Researcher: The binder covers a surface of the Serratia marcescens type II methyltransferase M.SmaI made up of several loops and a helix near the C-terminus.

The target sequence is: MKKHSNNLDLFDQTEECLESNLRSCKIIVGDAREAVQGLDSEIFDCVVTSPPYWGLRDYGNGGQIGAEDNINDYIKDLVDLFRDVRRTLKDDGTLWLNIGDSYTSGGRTWRDKDDKNKGRAMSYRPPTPEGLKPKDLIGVPWRLAFALQNDGWYLRTDIIWNKPNCQPESVRDRPTRSHEYIFLLSKGKKYYYDWESIKEPASDPKMDKKNRRTVWNINTEPYPGSHFAVFPRAMARLCVLAGSRPGGKVLDPFFGSGTTGVVCQELDRECVGIELNEEYASLAKERILRRR

The starting minibinder, 85 residues long, is: SGEEERAFARQLAQAKDSDEAERLFEQIAAAQERAIQRLENSTDDPGSEKNQQLAAKIKALEALRIQAIRLYRRKREEERERAEQ

Here is the predicted structure of the unmutated complex.
């Protein structure tokens, strides 16, 4: 079956890309919104991804998703992107979406643009988003989840990524935030989910493993700090195992340093990653070539 | 504090192979994520000295992450060349 109707020169430009690419991860350097539009319909088993947070220091370039002036535009841009992503999924495909939250006023700074805007940017601060007050929890994860649901996705569950060794906060008027969300969304009423592949141990060692529960404690890596700062391999592994068939295809439109691709290679899945930042894309390529 | 960033810079200069470069990339990424989380969870005024220092730290750590990526690529190339002799 033909995989693409579009010109695929971007894939052909990788010096190690073979036409078969049976075990390779293909990395597209570019804007996710444009790159996804170039992908064929109904080719991926699942999408596993973590979009950039709204208002954070970028991992790439200005003008990207995450640099919007207000929360509503950020949510709209993601919904528009994920609508195009939904088209590329098979009918029983799923989206595994990792996203965290933030507070008003404490975490919102106007991003400094090039020298052309530095004086004006320092004079203007973004207003508190409409309907929020200073020091409000913004609710980014659920705003996005509900907006995707309203756009035609089936919202199947929320998953708590518990970060047991999160950095202590110095605040004294609320609990320390120690988790993020993973949302499971499906394109259609029926969706592929390999519950057997991700079972967890029962508390009684005499019992069979049980269905994976919705609180994921991802803290078993021995490396200092790395497991807590990025989209962990252990988390990506669960999503890929449950969401894709052996030999299936996975998309990550916010590829970063390529953790989804490393996991797909380990699990004998095909992967397409999209990353705007050339340096991160080059790291991802080297990590994947290294047989991880 | 700038001490953490200077320590990473020294470690990058001393890294001997691609495994160490990758480890440093991950450590710098973790430090950056901790600073991001402090900023995202801060309810202080965005223009406060604390928040400005966190934003500057995040920027400095991103530059160090890019240096770690370039170091990793150089070490990988050196390792491939040695394997070819």
């Amino acid at each position: 079956m033909k995989k693409h109707s579009n010109n695929l020169d971007l894939f052909d430009q990788t010096e190690e890309c073979l036409e078969s690419n049976l075990r390779s991860c293909k990395i597209i350097v570019g804007d996710a919104r444009e790159a996804v539009q170039g992908l064929d319909s109904e080719i991926f088993d699942c999408v596993v991804t973590s979009p950039p947070y709204w208002g954070l220091r970028d991992y790439g370039n200005g003008g990207q998703i995450g640099a919007e002036d207000n929360i509503n535009d950020y949510i709209k841009d993601l919904v528009d992107l994920f609508r195009d992503v939904r088209r590329t999924l098979k009918d029983d495909g799923t989206l595994w979406l990792n996203i965290g939250d933030s507070y008003t006023s404490g975490g919102r700074t106007w991003r400094d643009k090039d020298d052309k805007n530095k004086g004006r940017a320092m004079s203007y601060r973004p207003p508190t988003p409409e309907g929020l007050k200073p020091k409000d929890l913004i609710g980014v994860p659920w705003r996005l989840a509900f907006a995707l649901q309203n756009d035609g996705w089936y919202l199947r569950t929320d998953i708590i990524w518990n970060k047991p060794n999160c950095q202590p906060e110095s605040v004294r008027d609320r609990p320390t935030r120690s988790h993020e969300y993973i949302f499971l969304l499906s394109k259609g009423k029926k969706y592929y989910y390999d519950w057997e592949s991700i079972k967890e141990p029962a508390s009684d060692p005499k019992m069979d493993k049980k269905n994976r529960r919705t609180v994921w404690n991802i803290n078993t890596e021995p490396y200092p700090g790395s497991h807590f700062a990025v989209f962990p391999r252990a988390m990506a592994r669960l999503c890929v195992l449950a969401g894709s068939r052996p030999g299936g295809k996975v998309l990550d439109p916010f590829f970063g340093s390529g953790t989804t691709g490393v996991v797909c290679q380990e699990l004998d899945r095909e992967c397409v990653g999209i990353e705007l930042n050339e340096e991160y894309a080059s790291l991802a390529k080297e990590r994947i070539l290294r047989r991880r | 504090s700038g001490e953490e960033e200077r320590a990473f810079a020294r470690q990058l200069a001393q890294a001997k192979d691609s495994d160490e470069a990758e480890r440093l990339f991950e450590q710098i990424a973790a430090a950056q994520e901790r600073a991001i989380q402090r900023l995202e969870n801060s309810t202080d005024d965005p223009g406060s000295e604390k928040n400005q220092q966190l934003a500057a730290k995040i920027k400095a750590l991103e530059a160090l992450r890019i240096q770690a990526i370039r170091l990793y690529r150089r070490k990988r190339e050196e390792e491939r060349e040695r394997a070819e002799q």

Modeller: Its second and third helices, and the loop joining them, face that surface. All structures and binding effects here are computed predictions rather than laboratory measurements.

Researcher: Does Asp19→Gly + Ser42→Phe in the binder improve recognition of the target?

Modeller: No, predicted recognition worsens. Glycine in helix 2 gives up the salt bridge from Asp19 to target Arg290. In the binder's loop, Ser42 grazes target residues 103 to 105, while phenylalanine only brushes Arg125. The binder shifts, losing hydrogen bonds to target Tyr103 and Glu169. Either substitution could be responsible.

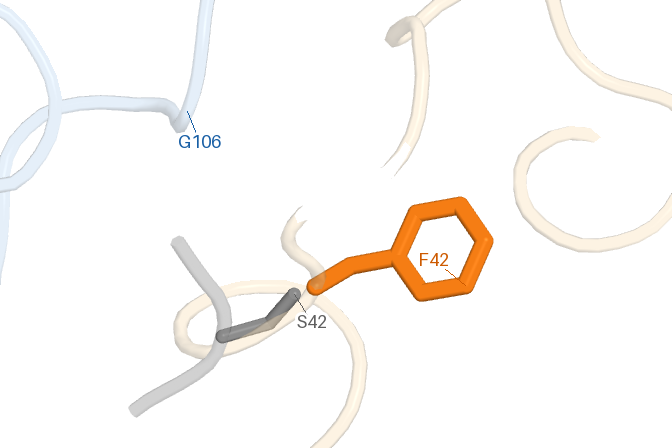
Ser42→Phe near target Gly106, with the old side chain gray, the new one orange and the target's residues blue. Dashes in these pictures mark polar contacts in a single prediction; the discussion ignores those that don't recur across predictions.

Researcher: Is Phe25→Tyr expected to increase affinity?

Modeller: No change is expected. Either ring in helix 2 rests against target Ser257, Tyr280 and Leu283, so the hydroxyl seems to add little.

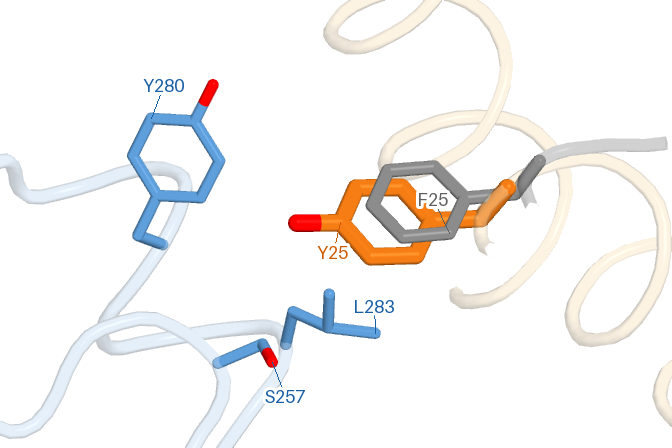
Phe25→Tyr with target Ser257, Tyr280 and Leu283.

Researcher: What's the predicted effect of Glu40→Trp + Ile58→Gln on binding?

Modeller: Negative. Glu40, in helix 2, lies against target Leu56 and Ser102, hydrogen-bonds to Ser102 and makes a backbone hydrogen bond with Tyr103. Tryptophan instead meets target Trp54 and Ser102, with a backbone bond to Arg125. In helix 3, glutamine gains a hydrogen bond to target Tyr59, where isoleucine has no lasting partner. The indole may be too bulky, though the pair leaves that unproven.

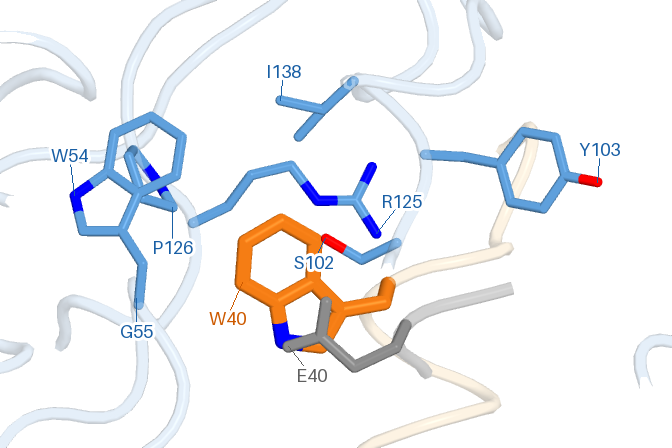
Glu40→Trp with target residues including Trp54, Ser102, Tyr103 and Arg125.

Researcher: Is it true that Glu62→Lys + Tyr72→Leu would leave binding unaffected?

Modeller: No, predicted binding drops sharply. Both sit in helix 3, where Glu62 hydrogen-bonds to target Tyr280 and Tyr72 covers target Leu283 and Glu286. Reversing the charge or removing the ring could hurt, but the variant cannot be placed reliably, so its contacts are unknown.

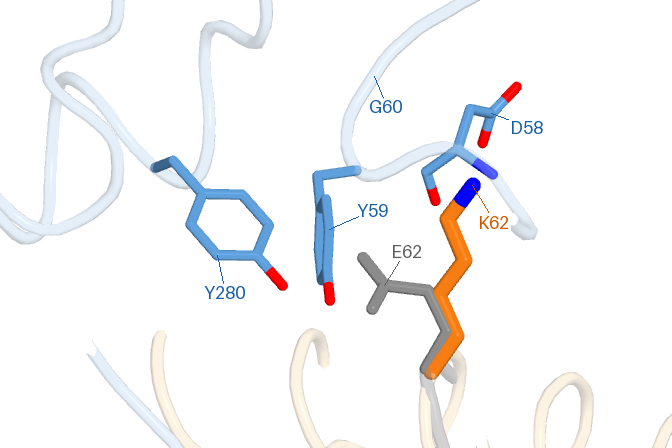
Glu62→Lys overlaid on the earlier pose, with target Asp58, Tyr59, Gly60 and Tyr280.

Researcher: Tell me whether Arg65→Glu + Tyr72→Ser affects binding.

Modeller: It seems to: modelled binding weakens. Arg65, also in helix 3, leans on target Tyr280 and hydrogen-bonds to it. Again a charge reversal accompanies loss of the binder's Tyr72 ring, and again the pose is uncertain, so I cannot apportion the damage.

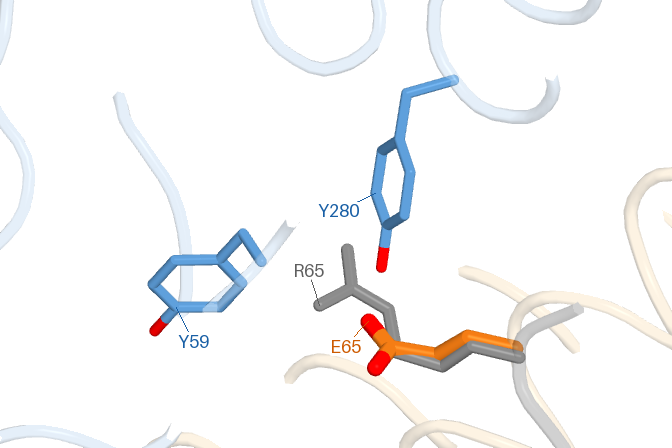
Arg65→Glu overlaid on the earlier pose, with target Tyr59 and Tyr280.

Researcher: Tighter or looser binding after Lys50→Ser?

Modeller: Neither, by prediction. Neither side chain at this helix 3 position holds a target contact. Binder Thr43 slips off target Tyr103 at no evident cost.

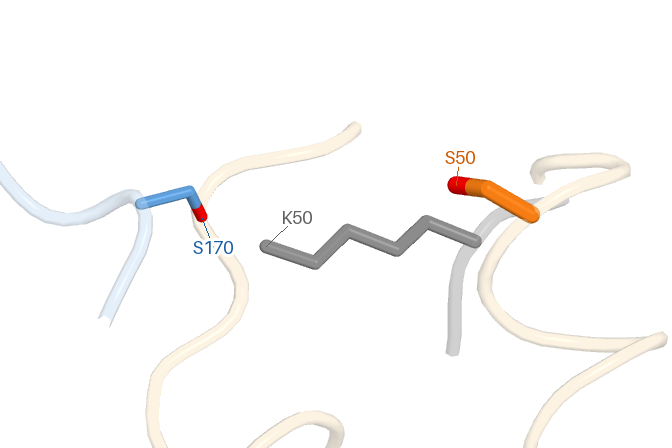
Lys50→Ser with target Ser170.

Researcher: Does Ile69→Ala confer improved recognition?

Modeller: No, computed recognition worsens. Isoleucine reaches from helix 3 to target Glu279, Tyr280 and Leu283, whereas alanine reaches only Leu283. Binder Arg65 also loses its hydrogen bond to target Tyr280. New polar contacts with target Arg57 and Arg290 apparently cannot replace that snug fit.

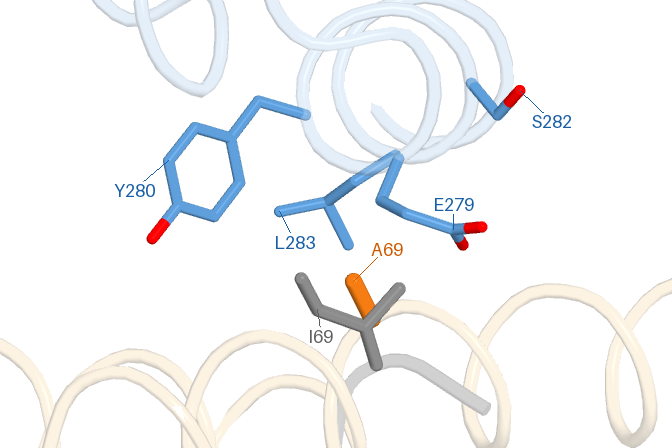
Ile69→Ala with target Glu279, Tyr280, Ser282 and Leu283.

Researcher: Is Glu40→Leu expected to increase affinity?

Modeller: Yes, a large increase is expected. Leucine gives up the hydrogen bond to target Ser102 but still touches it, keeps the backbone bond with Tyr103 and now presses against Tyr53. Binder Glu33 and Gln37 also gain hydrogen bonds to target Tyr53. Together with the tryptophan variant, this suggests a site suited to a medium-sized nonpolar side chain, which avoids the cost of burying a charge. This variant replaces the starting design as the current lead.

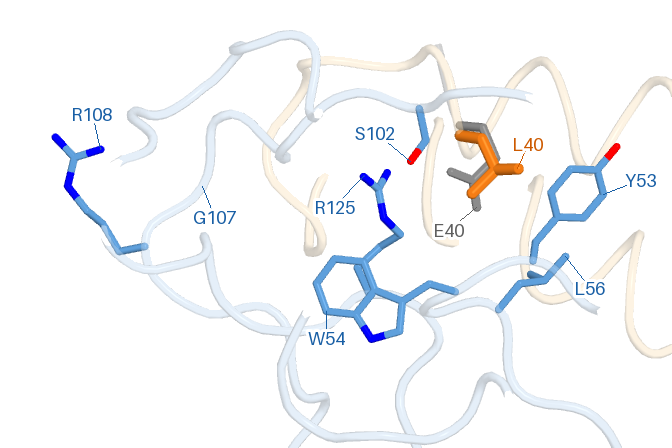
Glu40→Leu with target residues including Tyr53, Trp54, Leu56 and Ser102.

Researcher: What's the predicted effect of Leu39→Trp on binding?

Modeller: Strongly negative. In the current lead, Leu39 of helix 2 nestles against target Tyr124 and Arg125, with a backbone hydrogen bond to the latter. Tryptophan finds no stable partner, and the binder moves, losing salt bridges to target Arg287 and Arg290. The larger ring probably does not fit.

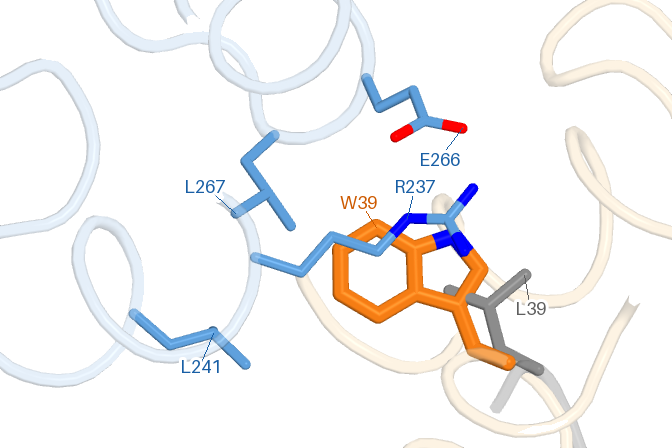
Leu39→Trp, with the old binder overlaid on the new pose, and target Arg237, Leu241, Glu266 and Leu267.

Researcher: Would Arg73→Leu leave binding unaffected?

Modeller: No, predicted binding rises. This helix 3 position trades a salt bridge with target Glu279 for packing against Glu286, while keeping Ser282. Binder Ile66 and Arg76 gain packing against target Tyr280 and Glu286 respectively, and binder Lys50 pairs with target Glu169. Leucine may let the helices settle together better. It joins the current lead.

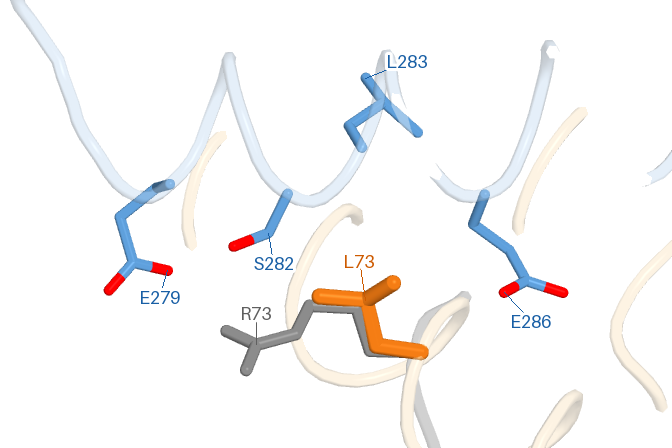
Arg73→Leu with target Glu279, Ser282, Leu283 and Glu286.

Researcher: Tell me whether Glu26→Asp + Arg65→Lys affects binding.

Modeller: It seems to: computed binding improves. The shorter aspartate in helix 2 loses glutamate's hydrogen bond to target His227 and scarcely reaches it, while lysine preserves arginine's packing and hydrogen bond with target Tyr280. Elsewhere, binder Glu22 gains a salt bridge to target Arg291, and binder Pro46 meets target Arg108. The local contacts don't explain the gain, and neither substitution can be credited alone. Both enter the current lead.

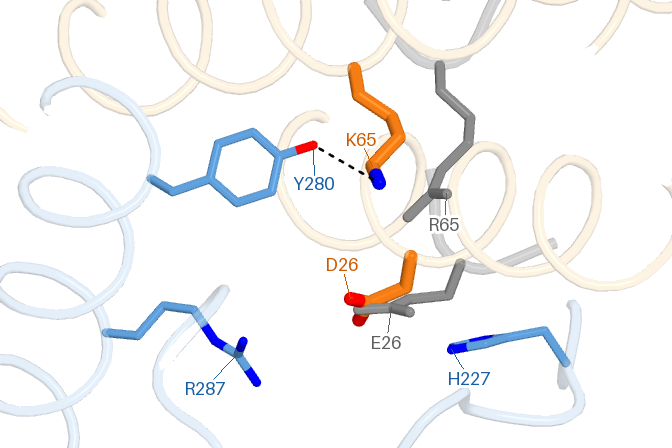
Glu26→Asp + Arg65→Lys with target His227, Tyr280 and Arg287.

Researcher: Tighter or looser after Arg70→Lys?

Modeller: Neither, really, in the prediction. Arginine's salt bridge from helix 3 to target Glu279 fades to a glancing contact, so that bridge seems dispensable. Arginine stays.

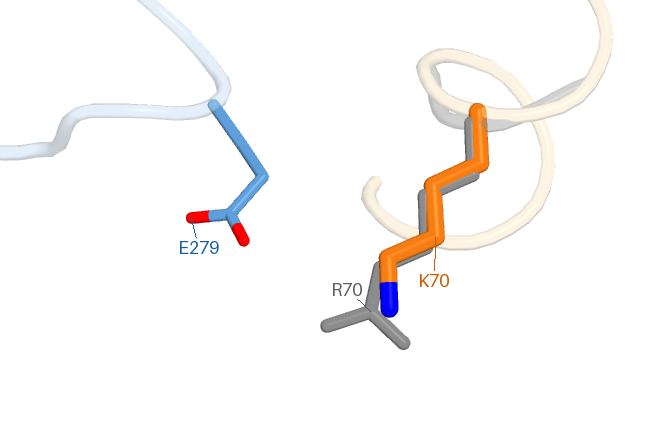
Arg70→Lys with target Glu279.

Researcher: Does Ile66→Leu improve recognition?

Modeller: No, predicted recognition is unaffected. Both isomers in helix 3 sit against target Glu279 and Tyr280, suggesting that branching matters little here. The current lead keeps isoleucine.

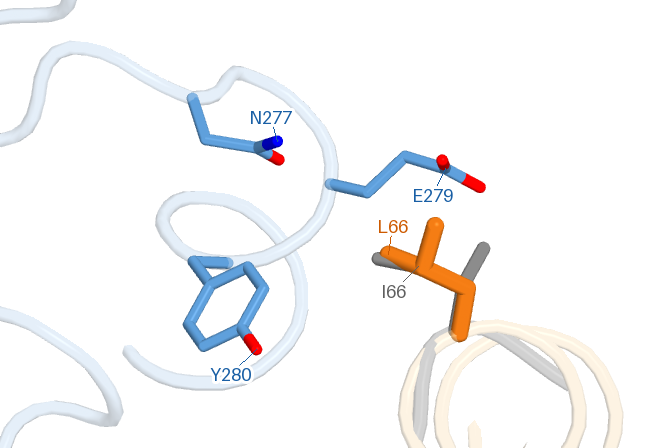
Ile66→Leu with target Asn277, Glu279 and Tyr280.

Researcher: Is Gln27→Met expected to raise affinity?

Modeller: No change is expected. Glutamine in helix 2 skims target Pro224 and Gly225, while methionine rests on Tyr223, and binder Gln32 gains a hydrogen bond to target Tyr59. The added contacts bring no clear benefit, and the substitution is not kept.

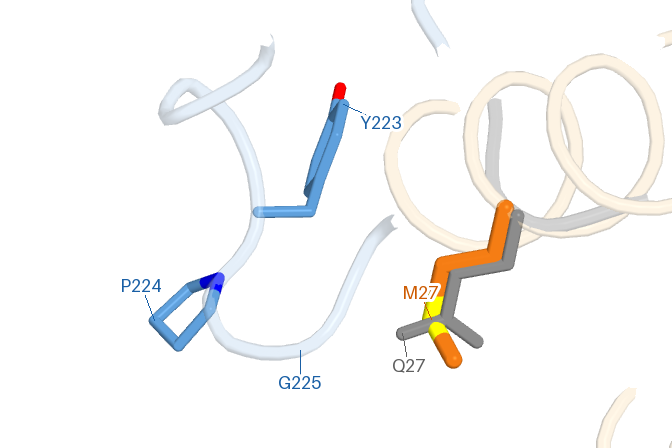
Gln27→Met with target Tyr223, Pro224 and Gly225.

Researcher: What's the modelled effect of Asn41→Phe on binding?

Modeller: Neutral. At the end of helix 2, both residues touch target Tyr103 and Glu169 and make a backbone hydrogen bond to Arg174. The ring also reaches target Asp101, Ser102 and Arg177, but covering such polar groups may cost as much as the packing gains. Asparagine stays.

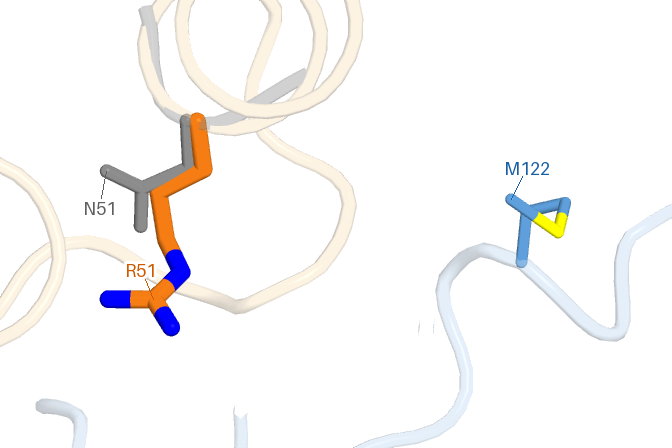
Asn51→Arg with target Met122.

Researcher: Which design ranks best overall?

Modeller: That comparison needs Asn51→Arg as well, which precedes Asn41→Phe in the series and leaves predicted binding essentially unaffected. Asparagine in helix 3 only brushes target Met122, and arginine holds no lasting contact. Some packing against target Leu56, Arg108 and Arg125 disappears elsewhere without evident cost. Neither variant displaces the current lead.

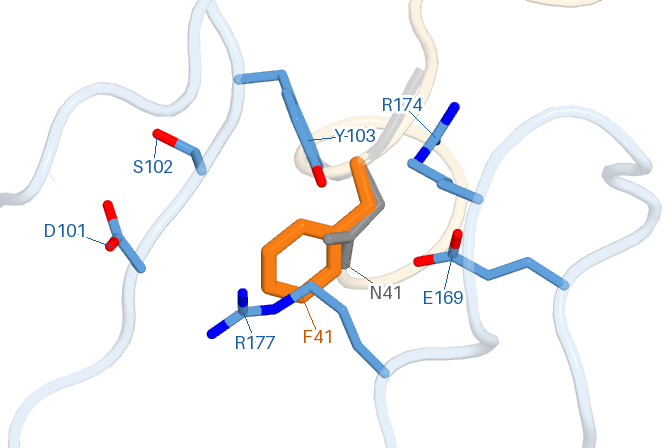
Asn41→Phe with target Asp101, Ser102, Tyr103, Glu169, Arg174 and Arg177.

Researcher: And with that included?

Modeller: The best design carries Glu26→Asp + Glu40→Leu + Arg65→Lys + Arg73→Leu, and its predicted binding is far better than the start's.

Its sequence is: SGEEERAFARQLAQAKDSDEAERLFDQIAAAQERAIQRLLNSTDDPGSEKNQQLAAKIKALEALKIQAIRLYLRKREEERERAEQ

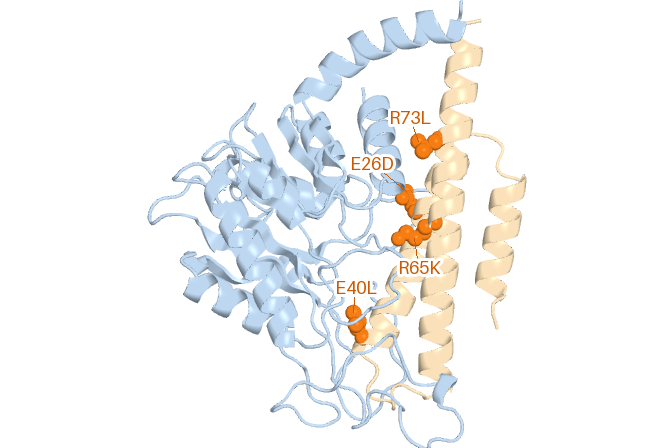
The whole final complex, with the target pale blue, the binder pale orange and side chains that differ from the start as orange spheres.

Researcher: What does this target want from a binder?

Modeller: Against the target's loops, the predictions favor medium-sized nonpolar side chains: binder Leu39 on target Arg125, and binder Leu40 among target Tyr53, Leu56 and Ser102, with its backbone bonded to Tyr103.

Along the target's helix, they favor a packed binder face with isoleucine at 69, leucine at 73, phenylalanine or tyrosine at 25, and isoleucine or leucine at 66. Around that face, binder Glu62 and Lys65 hydrogen-bond to target Tyr280, while binder Asp19 and Glu22 meet the target's cluster of Arg287, Arg290 and Arg291. The benefit of Lys65 is seen only together with Asp26.

The predictions argue against tryptophan at binder position 39 and alanine at 69. Less certainly, because the substitutions come in pairs, they disfavor tryptophan at 40, charge reversal at 62 or 65, and loss of the binder's Asp19 or Tyr72.